Substitutions in a minibinder against a protein-tyrosine-phosphatase

The target was a protein-tyrosine-phosphatase from Actinomycetota.

Target sequence: MAGAAGVPPTICFLCTGNAARSVMARAMFADRAPDYRAVGAGTLVLEGLPMSQRTRSALADHGLADPDHRSRQFGTEHVAVDLVVAMEPGHVAWIRRHHPAVAARTATLSRLVRDLPAGGPLAERVASLGLSAVEVEDWEEVVDPAAGDQADFDACAATLDELVGRLVDRLGSAC

Starting minibinder sequence: SPEVAAIFYRAVREVRGTVERIDPEDRERLADTFERLSYMLVLARAYSGDLTRADYRRIRAQIRALRAQVEALLN

The predicted pose of the binder on its target:
């Protein structure tokens, strides 16, 4: 309800470059879950890069666009988000090293789809997972398509479309 | 615009060459900088042909700054 002080929960999608995976996941999430605020960031970013043509094409196949996207480094302005959704174990490890204050609110997309409890306030559900101490595992990876061809971007988009849909179902309404 | 893309690829390759010359023993001190530099070749492939001249200048400046940080830490 308005118990969130009228401010929607903020979900930060995190990958390496904020150029492919987190860009697509953010756009897919925002489309499905308009009662949440969705932002994206990266761990190793060249600031201000636009979305690549391969990312734009893959996203367009899902009926989505984000023409104003510019790559952003995960930094102090992101520490207050309600949940960081990472794309692989290395991103969780990076958060633990560089931004330990959000480690308890950081997990991979795949782990959240499996483990996020249904029902109740989001902060309590997230806290119940013990995320700062979880042993992250290889199965949690959404493979970075950036080294590959358009088919790799398209396959990544299909994977993210499925996982984000399941995450939205687990999260439920923000109110 | 092809000439601008060639400049970008050369800058990224020079950064990769620097990263590959870092002794393994020194990499822990440089972990974030090394990882960022190593990822730039992946980014160069992802953005080939997509960027404006202003975008290339911004990226090239950022790559040069990272290279300088690595070189400073090796001295």
């Amino acid at each position: 309800m308005a118990g969130a002080a009228g401010v929607p929960p903020t979900i930060c999608f995190l990958c390496t470059g904020n150029a492919a995976r987190s860009v697509m996941a953010r756009a897919m999430f925002a489309d499905r879950a308009p009662d949440y605020r969705a932002v994206g960031a990266g761990t190793l970013v060249l600031e201000g890069l636009p979305m690549s043509q391969r990312t734009r094409s893959a996203l367009a196949d899902h009926g989505l666009a984000d023409p104003d996207h510019r790559s952003r480094q995960f930094g102090t302005e992101h520490v207050a988000v309600d949940l960081v959704v990472a794309m692989e174990p290395g991103h969780v490890a990076w958060i633990r090293r560089h931004h330990p204050a959000v480690a308890a609110r950081t997990a991979t997309l795949s782990r959240l789809v499996r483990d996020l409890p249904a029902g109740g306030p989001l902060a309590e559900r997230v806290a119940s997972l013990g995320l700062s101490a979880v042993e992250v595992e290889d199965w949690e990876e959404v493979v970075d398509p950036a080294a590959g061809d358009q088919a790799d971007f398209d396959a990544c988009a299909a994977t993210l479309d499925e996982l984000v849909g399941r995450l939205v179902d687990r999260l439920g309404s923000a109110c | 615009s092809p000439e601008v893309a060639a400049i970008f690829y050369r800058a990224v390759r020079e950064v990769r060459g620097t990263v590959e010359r870092i002794d393994p023993e020194d990499r822990e001190r440089l972990a974030d900088t090394f990882e960022r530099l190593s990822y730039m070749l992946v980014l160069a492939r992802a953005y080939s042909g997509d960027l404006t001249r202003a975008d290339y200048r911004r990226i090239r400046a950022q790559i040069r700054a990272l290279r300088a940080q690595v070189e400073a830490l090796l001295n």

All structures and binding effects described here were computed rather than measured.

1. Asp32Phe+Tyr39Ser, both in binder helix 2, scored below the starting design, which remained the baseline. Asp32 had formed a salt bridge with target Arg97 and a hydrogen bond to target His98, while Tyr39 had packed against target Thr16 and hydrogen-bonded to target Asp144. The candidate could not be placed confidently on the target. Losing the charge, the ring or both may have been responsible.

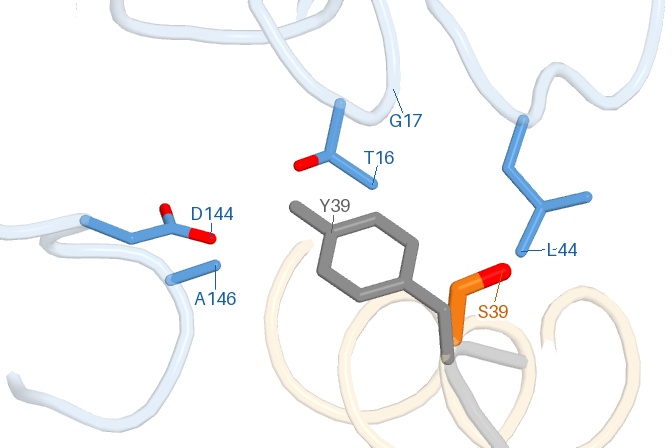
Binder Tyr39Ser, with the old side chain in gray, the new one in orange, and target residues including Thr16 and Asp144 in blue. Throughout, dashed lines are the polar contacts of just the one model drawn; the description keeps to bonds found in a majority of the models.

2. Asp32Tyr+Ile63Lys reduced predicted binding and left the binding mode uncertain. Tyrosine could not reproduce the charge pairing of Asp32 with target Arg97. Ile63, in binder helix 3, had no consistent target contact, but replacing a hydrophobic side chain with a charged one may have disturbed the binder itself.

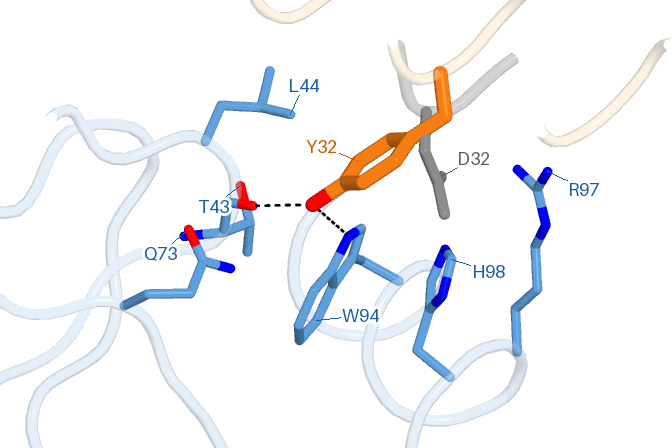
Binder Asp32Tyr near target Trp94, Arg97 and His98.

3. With Asp50Ser+Asp55Gln, the modelled interface deteriorated. Asp50, at the end of helix 2, had rested against target Ser52 and Gln53 and hydrogen-bonded to the latter's backbone, while Asp55 in helix 3 had touched target Pro50. No reliable complex emerged. A short, neutral serine may have held the backbone less well, although its effect was not isolated.

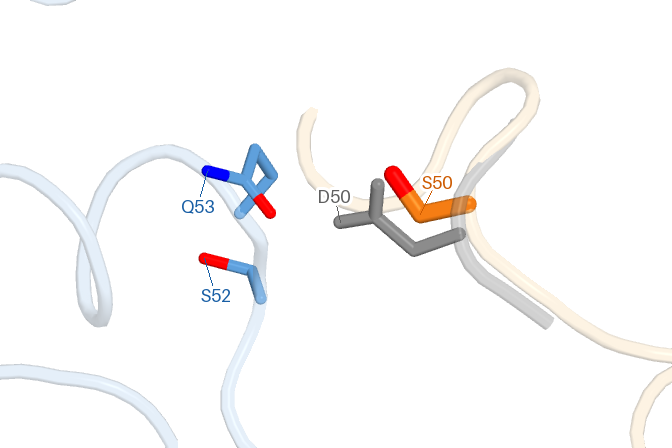
Binder Asp50Ser beside target Ser52 and Gln53.

4. Asp32Leu+Arg58His was computed to be unfavorable. Leucine removed the carboxylate that had engaged target Arg97 and His98, whereas Arg58 in helix 3 had only grazed target Glu47 and Gly48. The new contacts were uncertain. The repeated setbacks suggested that Asp32 mattered in this baseline, but it was never changed alone.

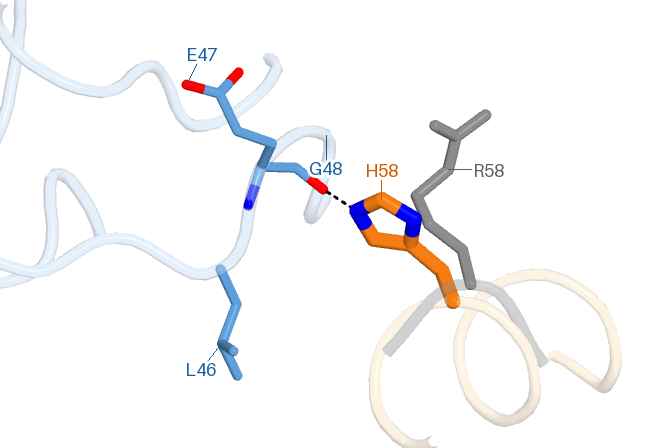
Binder Arg58His with target Leu46, Glu47 and Gly48.

5. Arg36Thr, in helix 2, reduced predicted binding on its own. Arginine had packed against target Leu44 and hydrogen-bonded to target Gln73 and the backbone of target Val45. The candidate had no dependable placement. Threonine may have been too short to cover this surface, and its beta-branched side chain is also less suited to a helix.

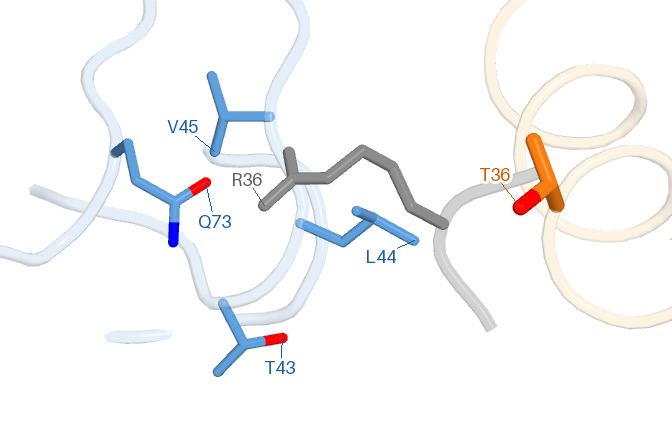
Binder Arg36Thr near target Leu44, Val45 and Gln73.

6. Phe34Tyr, also in helix 2, improved predicted binding and became the baseline. Neither ring made a persistent target contact, so the contacts did not explain the gain. The added hydroxyl may have acted within the binder.

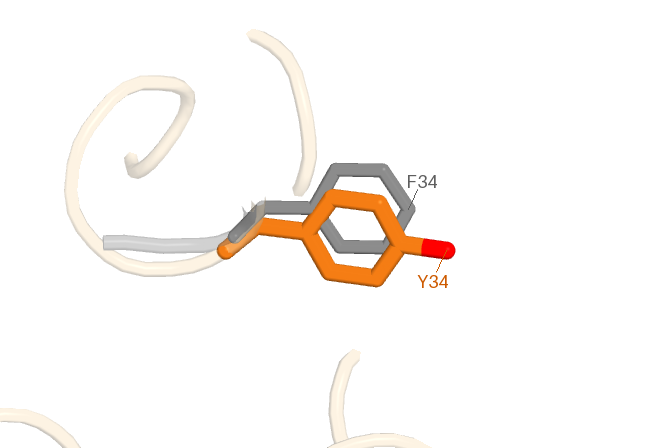
Binder Phe34Tyr, with no target residue close enough to be drawn.

7. Leu51Arg scored far below the new baseline. From the loop after helix 2, Leu51 had packed against target Leu49 and Pro50. The candidate's position on the target was unresolved, but a long, charged side chain was plausibly a poor match for that nonpolar patch.

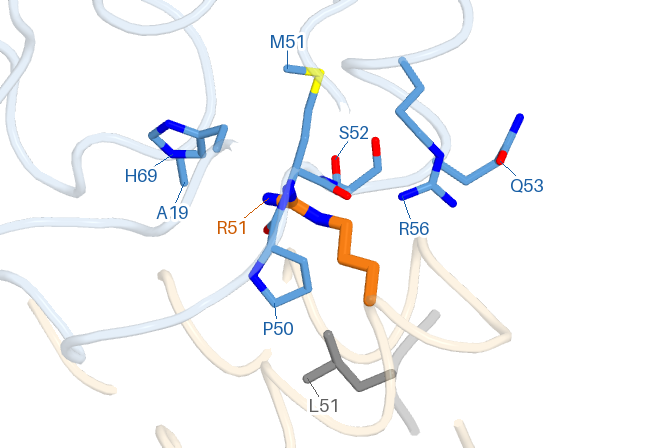
Binder Leu51Arg laid onto the earlier pose, near target Pro50, Met51 and Arg56.

8. Asp55Thr+Gln62Ala, both in helix 3, was computed to be strongly unfavorable. Asp55 had touched target Pro50, and Gln62 had lain against target Leu46 and Glu47, hydrogen-bonding to the Glu47 backbone. Alanine could not supply that side-chain bond, though with two changes and no reliable complex the cause remained open.

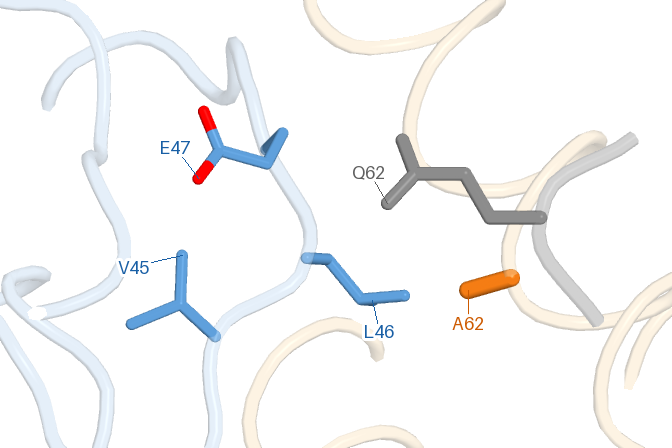
Binder Gln62Ala beside target Val45, Leu46 and Glu47.

9. Asp50Lys+Arg58Phe greatly reduced predicted binding. Asp50 had hydrogen-bonded to the backbone of target Gln53, while Arg58 had merely brushed target Gly48. No clear binding mode remained. Lysine reversed the charge at position 50 and removed a hydrogen-bond acceptor, a plausible cause, although the phenylalanine may have contributed.

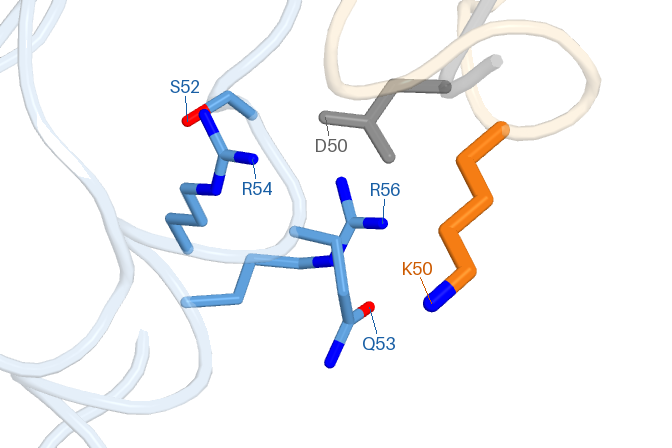
Binder Asp50Lys laid onto the earlier pose, with target Gln53, Arg54 and Arg56.

10. The modelled interface deteriorated with Met40Gln+Tyr47Trp, both in helix 2. Met40 had contacted target Leu46. Tyr47 had nestled among target Ala19, Leu49, Pro50 and Ser52 and hydrogen-bonded to the Pro50 backbone. The new contacts could not be assigned, but glutamine may have been too polar, or tryptophan too bulky and without the needed hydroxyl.

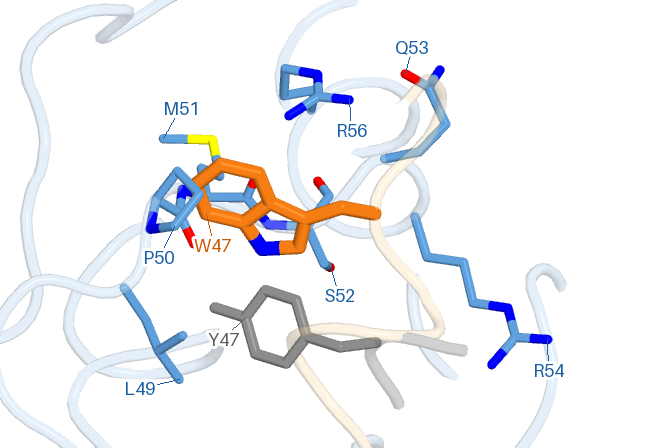
Binder Tyr47Trp laid onto the earlier pose, near target Leu49, Pro50 and Ser52.

11. Val42Ile+Asp55Leu scored below the baseline and gave no trustworthy placement. Val42 in helix 2 had fitted against target Ala146 and Ala147, where an extra methyl group may have caused crowding. Alternatively, the cost may have come from replacing Asp55 beside target Pro50. Adding hydrophobic bulk near nonpolar target residues did not automatically help.

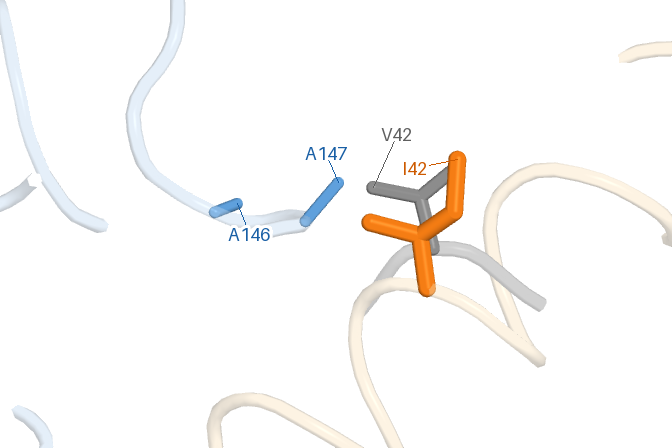
Binder Val42Ile with target Ala146 and Ala147.

12. Predicted binding was sharply reduced by Tyr39His+Gln62Glu. Tyr39 had covered target Thr16 and Gly17 and hydrogen-bonded to target Asp144, while Gln62 had bonded to the backbone of target Glu47. The resulting complex was uncertain. Histidine offered a smaller ring for packing, and glutamate replaced a hydrogen-bond donor with a negative charge near an acidic residue; either could have hurt.

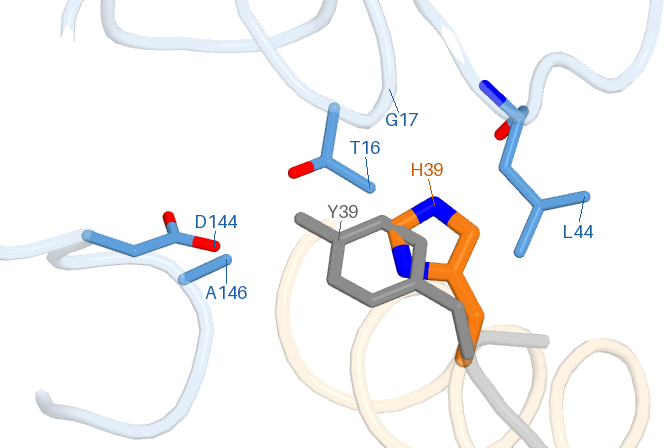
Binder Tyr39His near target Thr16, Gly17 and Asp144.

13. Ala44Asn left predicted binding essentially unchanged and was not carried forward. Neither side chain at this helix 2 position consistently touched the target, in keeping with the neutral result.

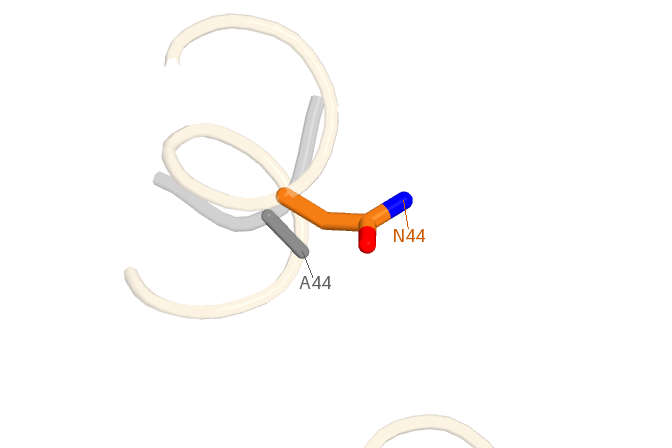
Binder Ala44Asn, with no target residue near enough to be shown.

14. Val19Ile+Arg45Lys scored above the baseline, and both substitutions were kept alongside Phe34Tyr. Position 19 in helix 1 had no lasting target contact before or after. Arg45 in helix 2 had packed against target Ala147, whereas Lys45 only grazed target Arg54, and binder Leu51 lost its contact with target Pro50. These contacts did not account for the gain, and neither substitution could be credited alone.

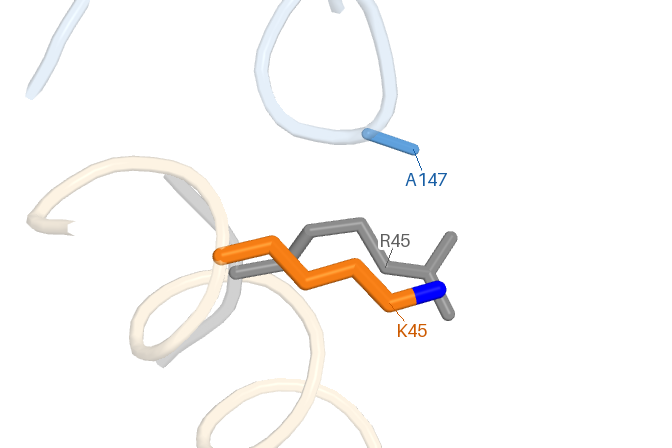
Binder Arg45Lys beside target Ala147.

15. With Arg36Leu+Gly49Asp, both in helix 2, the modelled interface improved greatly, and this candidate became the baseline. Leu36 still packed against target Leu44 but gave up the hydrogen bond to the backbone of target Val45. Given the earlier threonine result, this suggested that nonpolar reach or helix compatibility mattered more here than charge. Gly49 had made no steady contact, whereas Asp49 packed against target Gln53 and Arg54, formed a salt bridge with that arginine, and bonded to the glutamine through its own backbone. The binder also shifted, bringing Glu3 of helix 1 into a salt bridge with target Arg70, Val4 onto target Pro50 and Ile7 onto target Leu49. In exchange, binder Asp32 and Tyr39 lost their hydrogen bonds to target His98 and Asp144, respectively, and binder Met40 left target Leu46. The gain may have reflected this whole rearrangement.

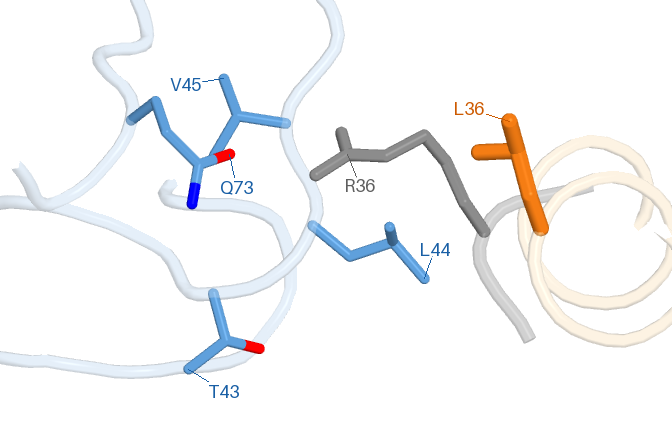
Binder Arg36Leu near target Leu44, Val45 and Gln73.

16. Lys45Arg+Asp49Leu was computed to be highly unfavorable and was not kept. Arg45 retained the hydrogen bond that Lys45 had by now formed to the backbone of target Ala147 and added a salt bridge with target Asp149, but it put positive charge close to target Arg54. Leu49 lost the salt bridge to that arginine and only brushed target Gln53. The binder shifted again, losing the three helix 1 contacts just gained, while its Glu35 met target Leu44 and its Leu36 met target Val45 and Leu46. Trading attraction for repulsion at target Arg54 plausibly helped outweigh those additions.

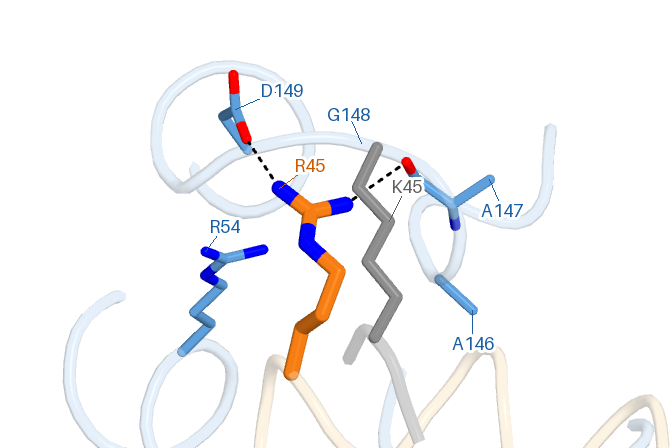
Binder Lys45Arg with target Arg54, Ala147 and Asp149.

The best design overall was candidate 15, which carried Val19Ile+Phe34Tyr+Arg36Leu+Arg45Lys+Gly49Asp and scored far above the starting design in predicted binding.

Final sequence: SPEVAAIFYRAVREVRGTIERIDPEDRERLADTYELLSYMLVLAKAYSDDLTRADYRRIRAQIRALRAQVEALLN

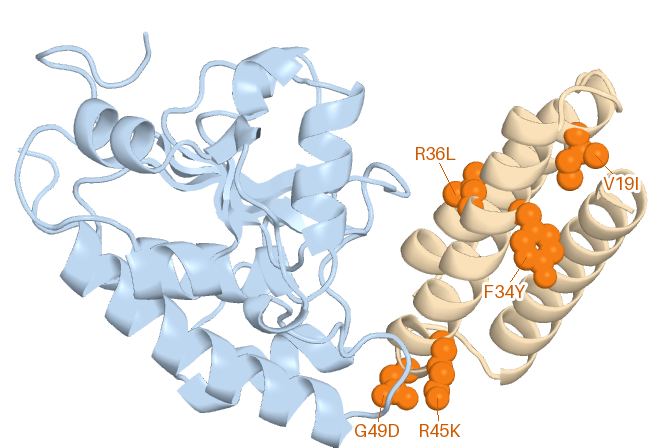
The final complex, with the target in pale blue, the binder in pale orange, and side chains that differ from the start as orange spheres.

The predictions favored an interface carried mainly by binder helix 2. In the confidently modelled final complex, Tyr39 covered target Thr16, Gly17 and Leu44, and Tyr47 sat among target Ala19, Leu49 and Ser52, each tyrosine also hydrogen-bonding to the target backbone. Aliphatic side chains matched the nonpolar patches: Leu36 on target Leu44, a compact Val42 on target Ala146 and Ala147, and Leu43 on target Leu46 and Leu49. Binder helix 1 extended this cover over target Leu46, Leu49 and Pro50 through Val4, Ile7, Phe8 and Ala11, although these positions were never varied.

The models also favored acidic side chains facing the target's arginines: binder Asp49 with target Arg54, Glu3 with target Arg70, and Glu28 with target Arg97. Binder Asp50 and Lys45 held the target backbone at Gln53 and Ala147, respectively. Binder Tyr34 helped without steady target contact, while the separate contribution of Ile19 remained unknown.

The clearest binder changes to avoid, according to the predictions, were threonine at position 36 and arginine at 51, each tested alone. Paired substitutions argued more tentatively against shrinking Tyr39, enlarging Val42 or Tyr47, removing the acids at 49 and 50, or, in the earlier binding mode, replacing Asp32, Asp55 or Gln62.